An arginine juts from a helix of the anti-sigma B factor antagonist of Butyrivibrio fibrisolvens, the target here. It borders a site made of nonpolar helix surface, a tyrosine-bearing loop and an acidic edge. The binder is a helical minibinder of 84 residues. Every structure and outcome below is a computer prediction, and none comes from an experiment.

Target sequence: MLTIDKTIDNKNGLFKLEGRLDTNTSRDLSAAFEETLPQLDTLTLDFEKLDYISSAGLRVILFAINTMEDKSQKVKVLHANDSIVEVLELTGFADDLDLE

Starting binder: NNNEKISKEAEEIDKRLERLNKYVEKKIISDEEFKKQFKELLDELLKLLEEVDDDDEEGYEILEELYAELLQILVNFVKQKYNQ

In silico complex, binder last:
């Protein structure tokens, strides 16, 4: 189960993710990104309540990274737990993210 | 030709991924050795993704599938490390 809580304020998007970003739920996030990212200037992902991310989820994050890179913006990621941080670092995605 | 080169290198990477995945499943690989092998495979796959011809759709699809496999092996390894 994944809960996606998005807030858009003056082209600044905040996505709060709760639960598991697995193969099935990654499709929900992908659809939300395709609908929303074209209209954003910035994107922040709040991982405070995100427990797990699969390879499918990582590929959705990569899509967001590439989309926002075309706008010369880094995606900001808040409150990722230690295991998710390690995955992001080992994949090299952390170099292309603003991790806080 | 380049399509044949990509196909042969992808086949070798697939075998290495199978071996790495087995080490992770059996919990017989150290953190240091996993990171070394993961980095080597990641660098090779990313290089092949840059080298594959734009019109070699089969080559591109095979490489993307291998990349997805490698990422899942990493996720599984990290999950074991933190999920006791």
């Amino acid at each position: 189960m994944l809960t996606i809580d998005k807030t858009i304020d003056n082209k600044n998007g905040l996505f709060k993710l709760e639960g598991r970003l697995d193969t099935n739920t990654s499709r929900d996030l992908s659809a939300a990104f395709e609908e929303t990212l074209p209209q954003l200037d910035t994107l922040t992902l709040d991982f405070e309540k995100l427990d797990y991310i699969s390879s499918a989820g990582l590929r959705v994050i990569l899509f967001a990274i590439n989309t926002m890179e075309d706008k010369s913006q880094k995606v900001k990621v808040l409150h990722a737990n230690d295991s998710i941080v390690e995955v992001l670092e080992l994949t090299g995605f952390a170099d292309d993210l603003d991790l806080e | 030709n380049n399509n044949e080169k990509i196909s042969k290198e992808a086949e070798e990477i697939d075998k290495r991924l199978e071996r790495l995945n087995k080490y992770v499943e059996k919990k017989i690989i150290s953190d240091e050795e996993f990171k070394k092998q993961f980095k080597e495979l990641l660098d090779e796959l990313l290089k092949l993704l840059e080298e594959v011809d734009d019109d070699d759709e089969e080559g591109y699809e095979i490489l993307e599938e291998l990349y997805a496999e490698l990422l899942q092996i990493l996720v599984n390894f990290v999950k074991q490390k933190y999920n006791q």

The binder's third helix runs across the site, from the target's S55 and R59, past Y52 and V87, to D82, S83 and E86. Its second helix adds contacts at the target's L90 and E86. Each variant is made from the working design, the best so far, and compared with it. Swaps always refer to binder residues.

The first swap is A68T, on the third helix, where the alanine only grazes the target's S55 and R59. With A68T, the binder is predicted to bind much more avidly. The threonine hydrogen-bonds to R59, and the binder's neighbouring Y67 now rests against that arginine too. A short side chain with a hydroxyl seems well suited to this spot. A68T enters the working design.

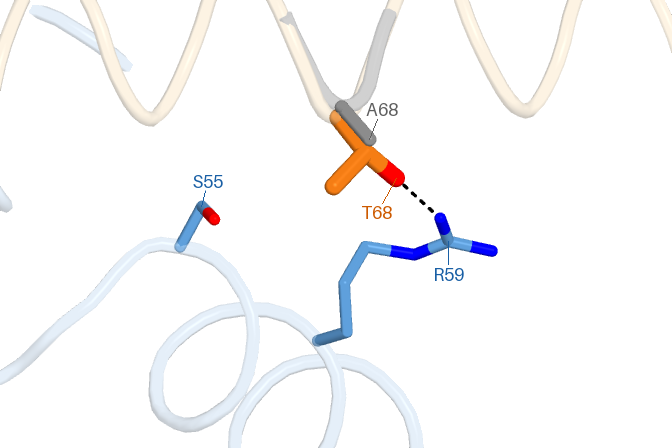
A68T beside the target's S55 and R59, with the old side chain gray, the new one orange and target residues blue. In every panel, a dashed line is a polar contact in that particular model; the text goes by what most predictions agree on, which may be fewer bonds.

Y82R replaces a tyrosine near the binder's C-terminus that lies against the target's D82 and S83 and hydrogen-bonds to E86. In this variant, predicted recognition of the target is far poorer, and the binder has no reliable placement. Arginine might seem a match for an acidic edge, but the flat ring and its hydroxyl probably offer a fit that charge cannot replace.

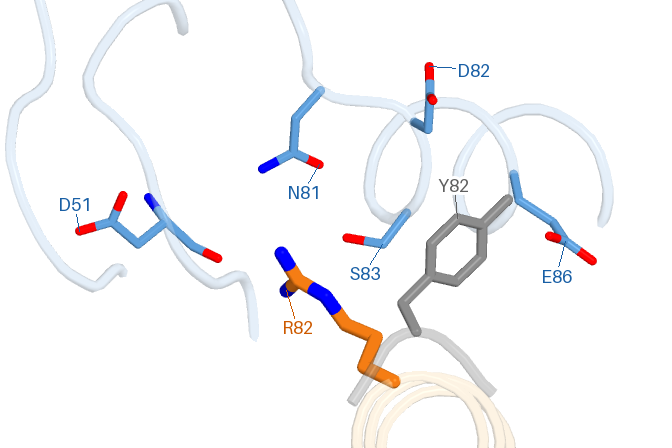
Y82R overlaid on the earlier pose, near the target's D82, S83 and E86.

Q72M and Y82E come together. The binder's Q72 sits against the target's S55 and hydrogen-bonds to its side chain and backbone, while Y82 covers the acidic edge. Swap in both and the design ends up a far weaker binder in the prediction, with no settled pose. Methionine cannot reproduce the glutamine's hydrogen bonds, and glutamate brings negative charge toward D82 and E86. Either could be responsible.

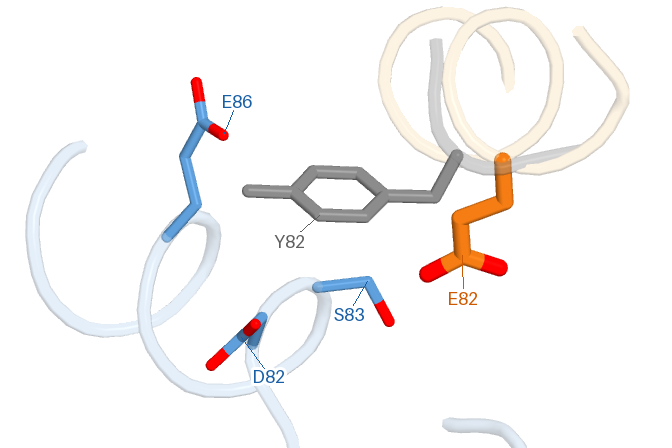
Y82E overlaid on the earlier pose, with the target's D82, S83 and E86.

E64D and K81R each alter a salt bridge on the third helix: E64 pairs with the target's R59, and K81 lies along and pairs with its E86. With these swaps, the binder is expected to bind much less avidly, and its position is uncertain. Both charges are preserved, so reach or shape may matter, though the two effects cannot be separated.

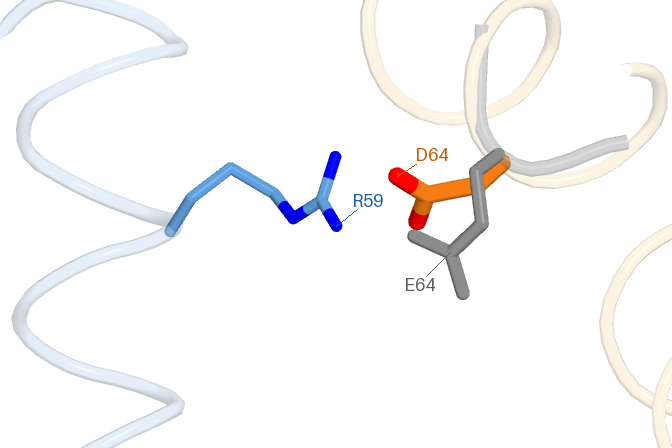
E64D overlaid on the earlier pose, next to the target's R59.

L74F changes a leucine in the middle of the interface that nestles against the target's V87 and L90. Modelled recognition is far poorer, and no dependable complex emerges. A rigid aromatic ring is probably too bulky for the space between these helices.

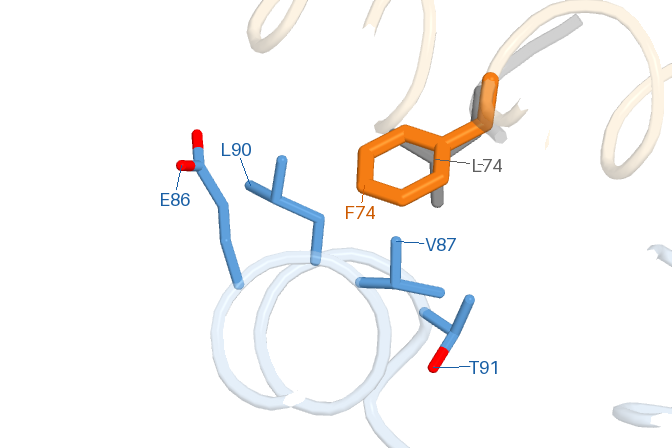
L74F overlaid on the earlier pose, among the target's E86, V87, L90 and T91.

K27Q falls in a binder loop, where the lysine has no lasting contact with the target. Swap it in and predicted binding stays about level with the working design. The glutamine also keeps clear of the target, which likely explains the indifference. K27 stays.

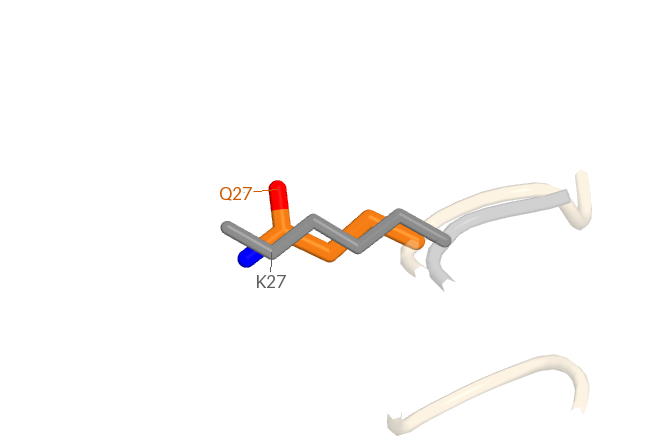
K27Q, with no target residue close enough to draw.

T68Q replaces the threonine that hydrogen-bonds to the target's R59. With T68Q, the binder may well bind less avidly, the prediction suggests. The glutamine merely brushes S55, A56 and R59, although the binder's L71 gains contact with the target's T91. Polarity alone seems insufficient, since the longer side chain does not make the bond to the arginine. T68 stays.

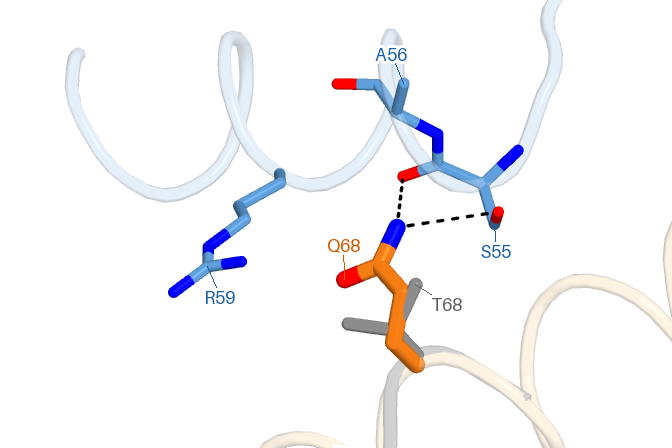
T68Q with the target's S55, A56 and R59.

V78I is paired with Y82K. The binder's V78 fits against the target's S83, E86 and V87, one helical turn from Y82 and its hydrogen bond to E86. Predicted recognition is far poorer, with no trustworthy arrangement of the chains. Losing the tyrosine could be enough, as with Y82R, so the effect of isoleucine remains open.

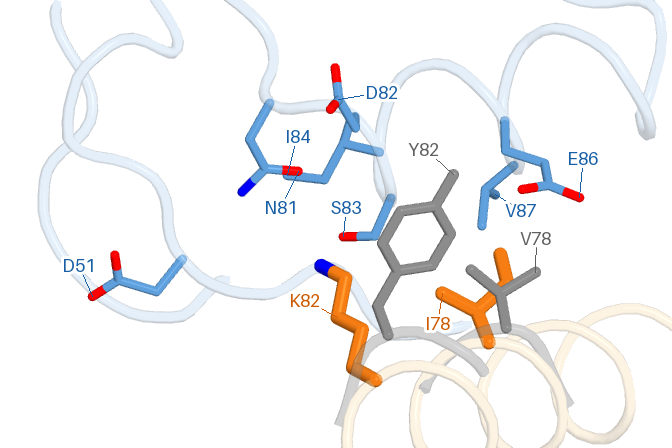
V78I and Y82K overlaid on the earlier pose, facing the target's D82, S83, E86 and V87.

L71P changes a third-helix leucine that touches the target's S55, L58 and R59. Swap in proline and the design becomes a far weaker binder by prediction, without a convincing docked position. Proline lacks the backbone NH that a helix needs, so it probably distorts the main binding helix as well as removing a nonpolar contact.

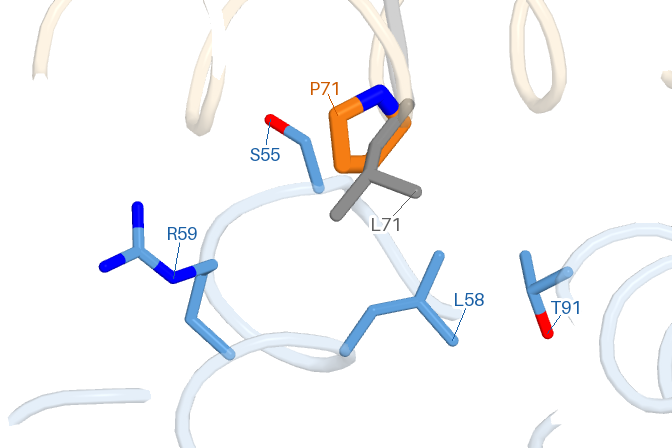
L71P overlaid on the earlier pose, with the target's S55, L58, R59 and T91.

K79V replaces a third-helix lysine that sits near the like charge of the target's R20. With K79V, the binder is predicted to bind more avidly. The valine leans on the target's Y52, while the binder's K81 loses its close fit against E86. Relief of repulsion and a nonpolar contact with the ring plausibly both help. K79V joins the working design.

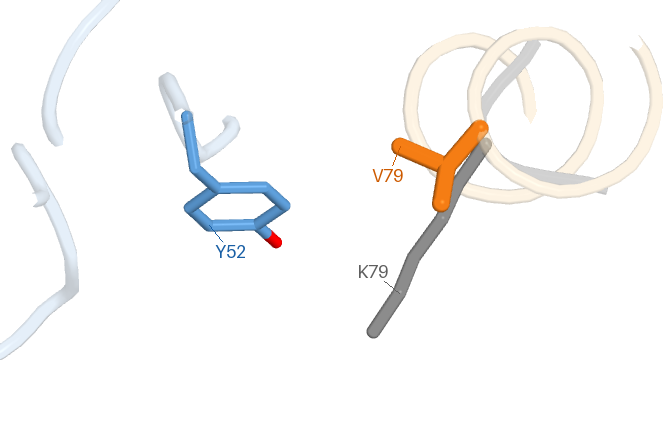
K79V next to the target's Y52.

L74M returns to the leucine against the target's V87 and L90. In this variant, computed recognition is essentially intact. Methionine keeps those contacts, though the binder's L42 slips away from the target's T91. A flexible chain can apparently adapt to a space that phenylalanine cannot. L74 stays.

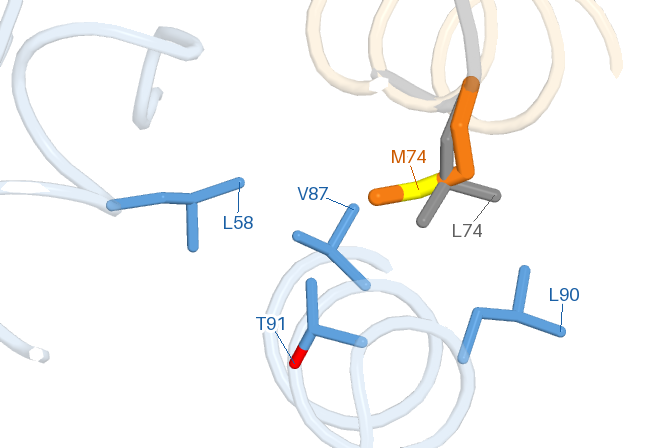
L74M among the target's L58, V87, L90 and T91.

D31N and T68L are tried together. D31, on the second helix, lies near the like-charged E86 of the target, and T68 hydrogen-bonds to R59. Swap in the pair and the expected result is a weaker binder. The asparagine hardly reaches E86, and the leucine touches S55 and R59, with a backbone hydrogen bond to S55. Elsewhere, the binder's K35 and E64 lose their salt bridges and F38 leaves the target's L90. Losing threonine's bond to R59 is a plausible cause, but neither swap is tested alone, and both are dropped.

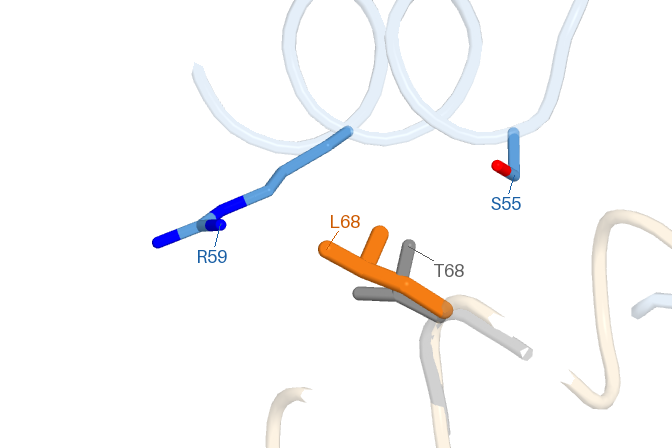
T68L with the target's S55 and R59.

E12D shortens a glutamate on the first helix that has no regular contact with the target. With E12D, the binder is predicted to bind much as before. The aspartate keeps the charge and likewise stays off the interface. E12 stays.

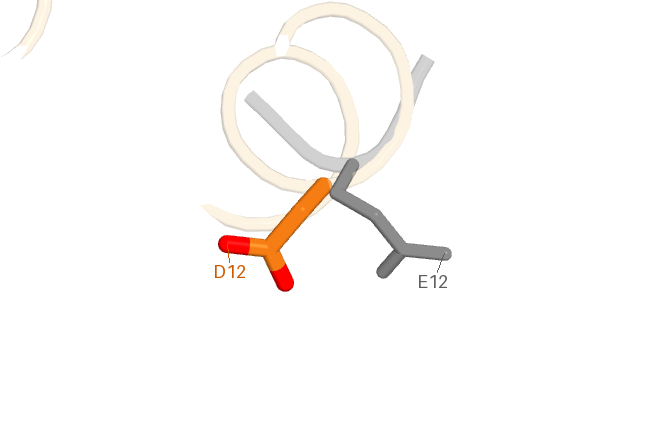
E12D, with no target residue within drawing range.

L42R changes a second-helix leucine that rests on the target's T91. Modelled recognition is poorer. The arginine hydrogen-bonds to the backbone of L90, but the binder's F38 loses contact with that residue and K35 loses its salt bridge to E86. The long, charged side chain may unseat the second helix, costing more than the new bond returns. L42 stays.

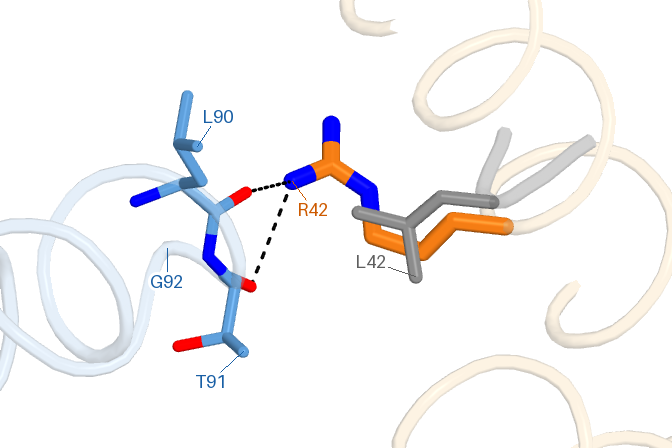
L42R near the target's L90, T91 and G92.

E64M and F77H both lie on the third helix. E64 makes a salt bridge and a backbone hydrogen bond with the target's R59, while F77 has no persistent target contact. Swap in both and the design ends up a stronger binder in the prediction. Methionine only skims R59, histidine stays off the target, and the binder's K81 settles against E86 again. These contacts do not readily explain the gain, and neither swap can be credited alone. Both enter the working design.

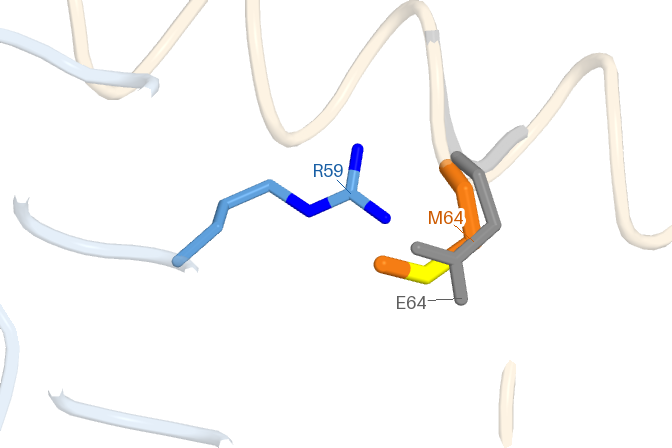
E64M beside the target's R59.

K35R replaces a second-helix lysine that pairs with the target's E86 and touches L90. With K35R, the binder is expected to bind about as avidly as before. Arginine keeps the L90 contact without the salt bridge, and the binder's L71 picks up the target's T91. That bridge may be dispensable, or the new contact may offset its loss. K35 stays.

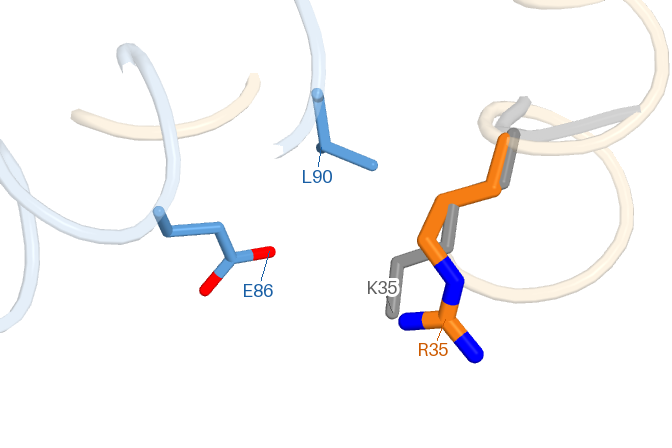
K35R with the target's E86 and L90.

V79W enlarges the residue that leans on the target's Y52. Predicted recognition is about unchanged. Tryptophan touches D51 as well as Y52, so there seems to be room here, but no benefit from filling it. V79 stays.

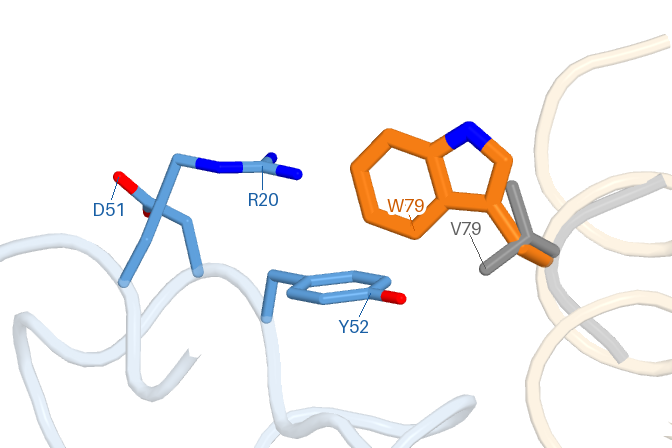
V79W near the target's R20, D51 and Y52.

T68D changes the threonine that lies against the target's R59 and hydrogen-bonds to it. Swap in aspartate and computed binding roughly matches the working design. The aspartate touches R59 and forms a salt bridge with it, while the binder's V75 gains contact with the target's I53. Like threonine, it is short and offers the arginine an oxygen, which may be the essential feature. T68 stays.

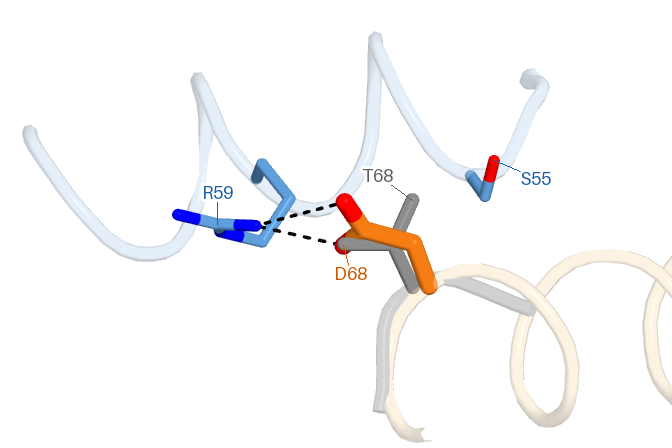
T68D with the target's S55 and R59.

The best design overall carries A68T, K79V, E64M and F77H. It is predicted to bind far better than the starting binder, and its interface is modelled with confidence.

Final binder: NNNEKISKEAEEIDKRLERLNKYVEKKIISDEEFKKQFKELLDELLKLLEEVDDDDEEGYEILMELYTELLQILVNHVVQKYNQ

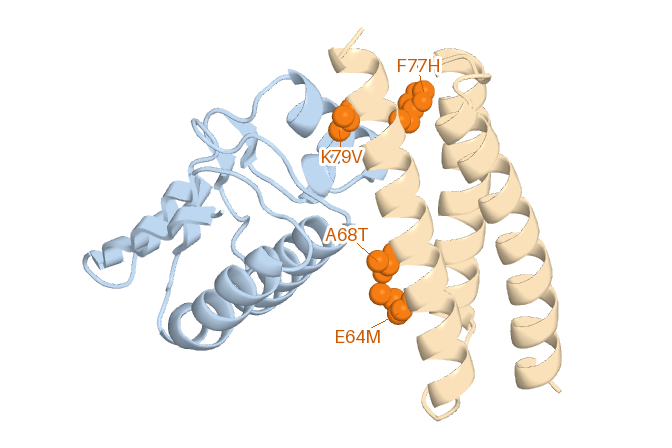
The whole final complex, with the target pale blue, the binder pale orange and side chains that differ from the start as orange spheres.

Against this target, the predictions favor an unbroken helix across the site, with a short, oxygen-bearing side chain at binder position 68 to engage the target's R59. Threonine or aspartate serves, while alanine and glutamine do less well. The middle of that helix is nonpolar: L71 meets the target's S55 and L58, leucine or methionine at 74 meets V87 and L90, and valines at 75 and 78 cover Y52 and V87. Position 79 does better with valine or tryptophan against Y52 than with lysine near R20.

The favored design also keeps the binder's Q72 bonded to the target's S55 and its K81 paired with E86, though neither is changed in isolation. Y82 lies over the acidic edge, and every variant lacking it fares far worse. On the second helix, F38 and L42 provide nonpolar support against the target's L90 and T91. The predictions argue against proline in the binding helix, phenylalanine at 74, arginine at 42, and trading the ring at 82 for a charge.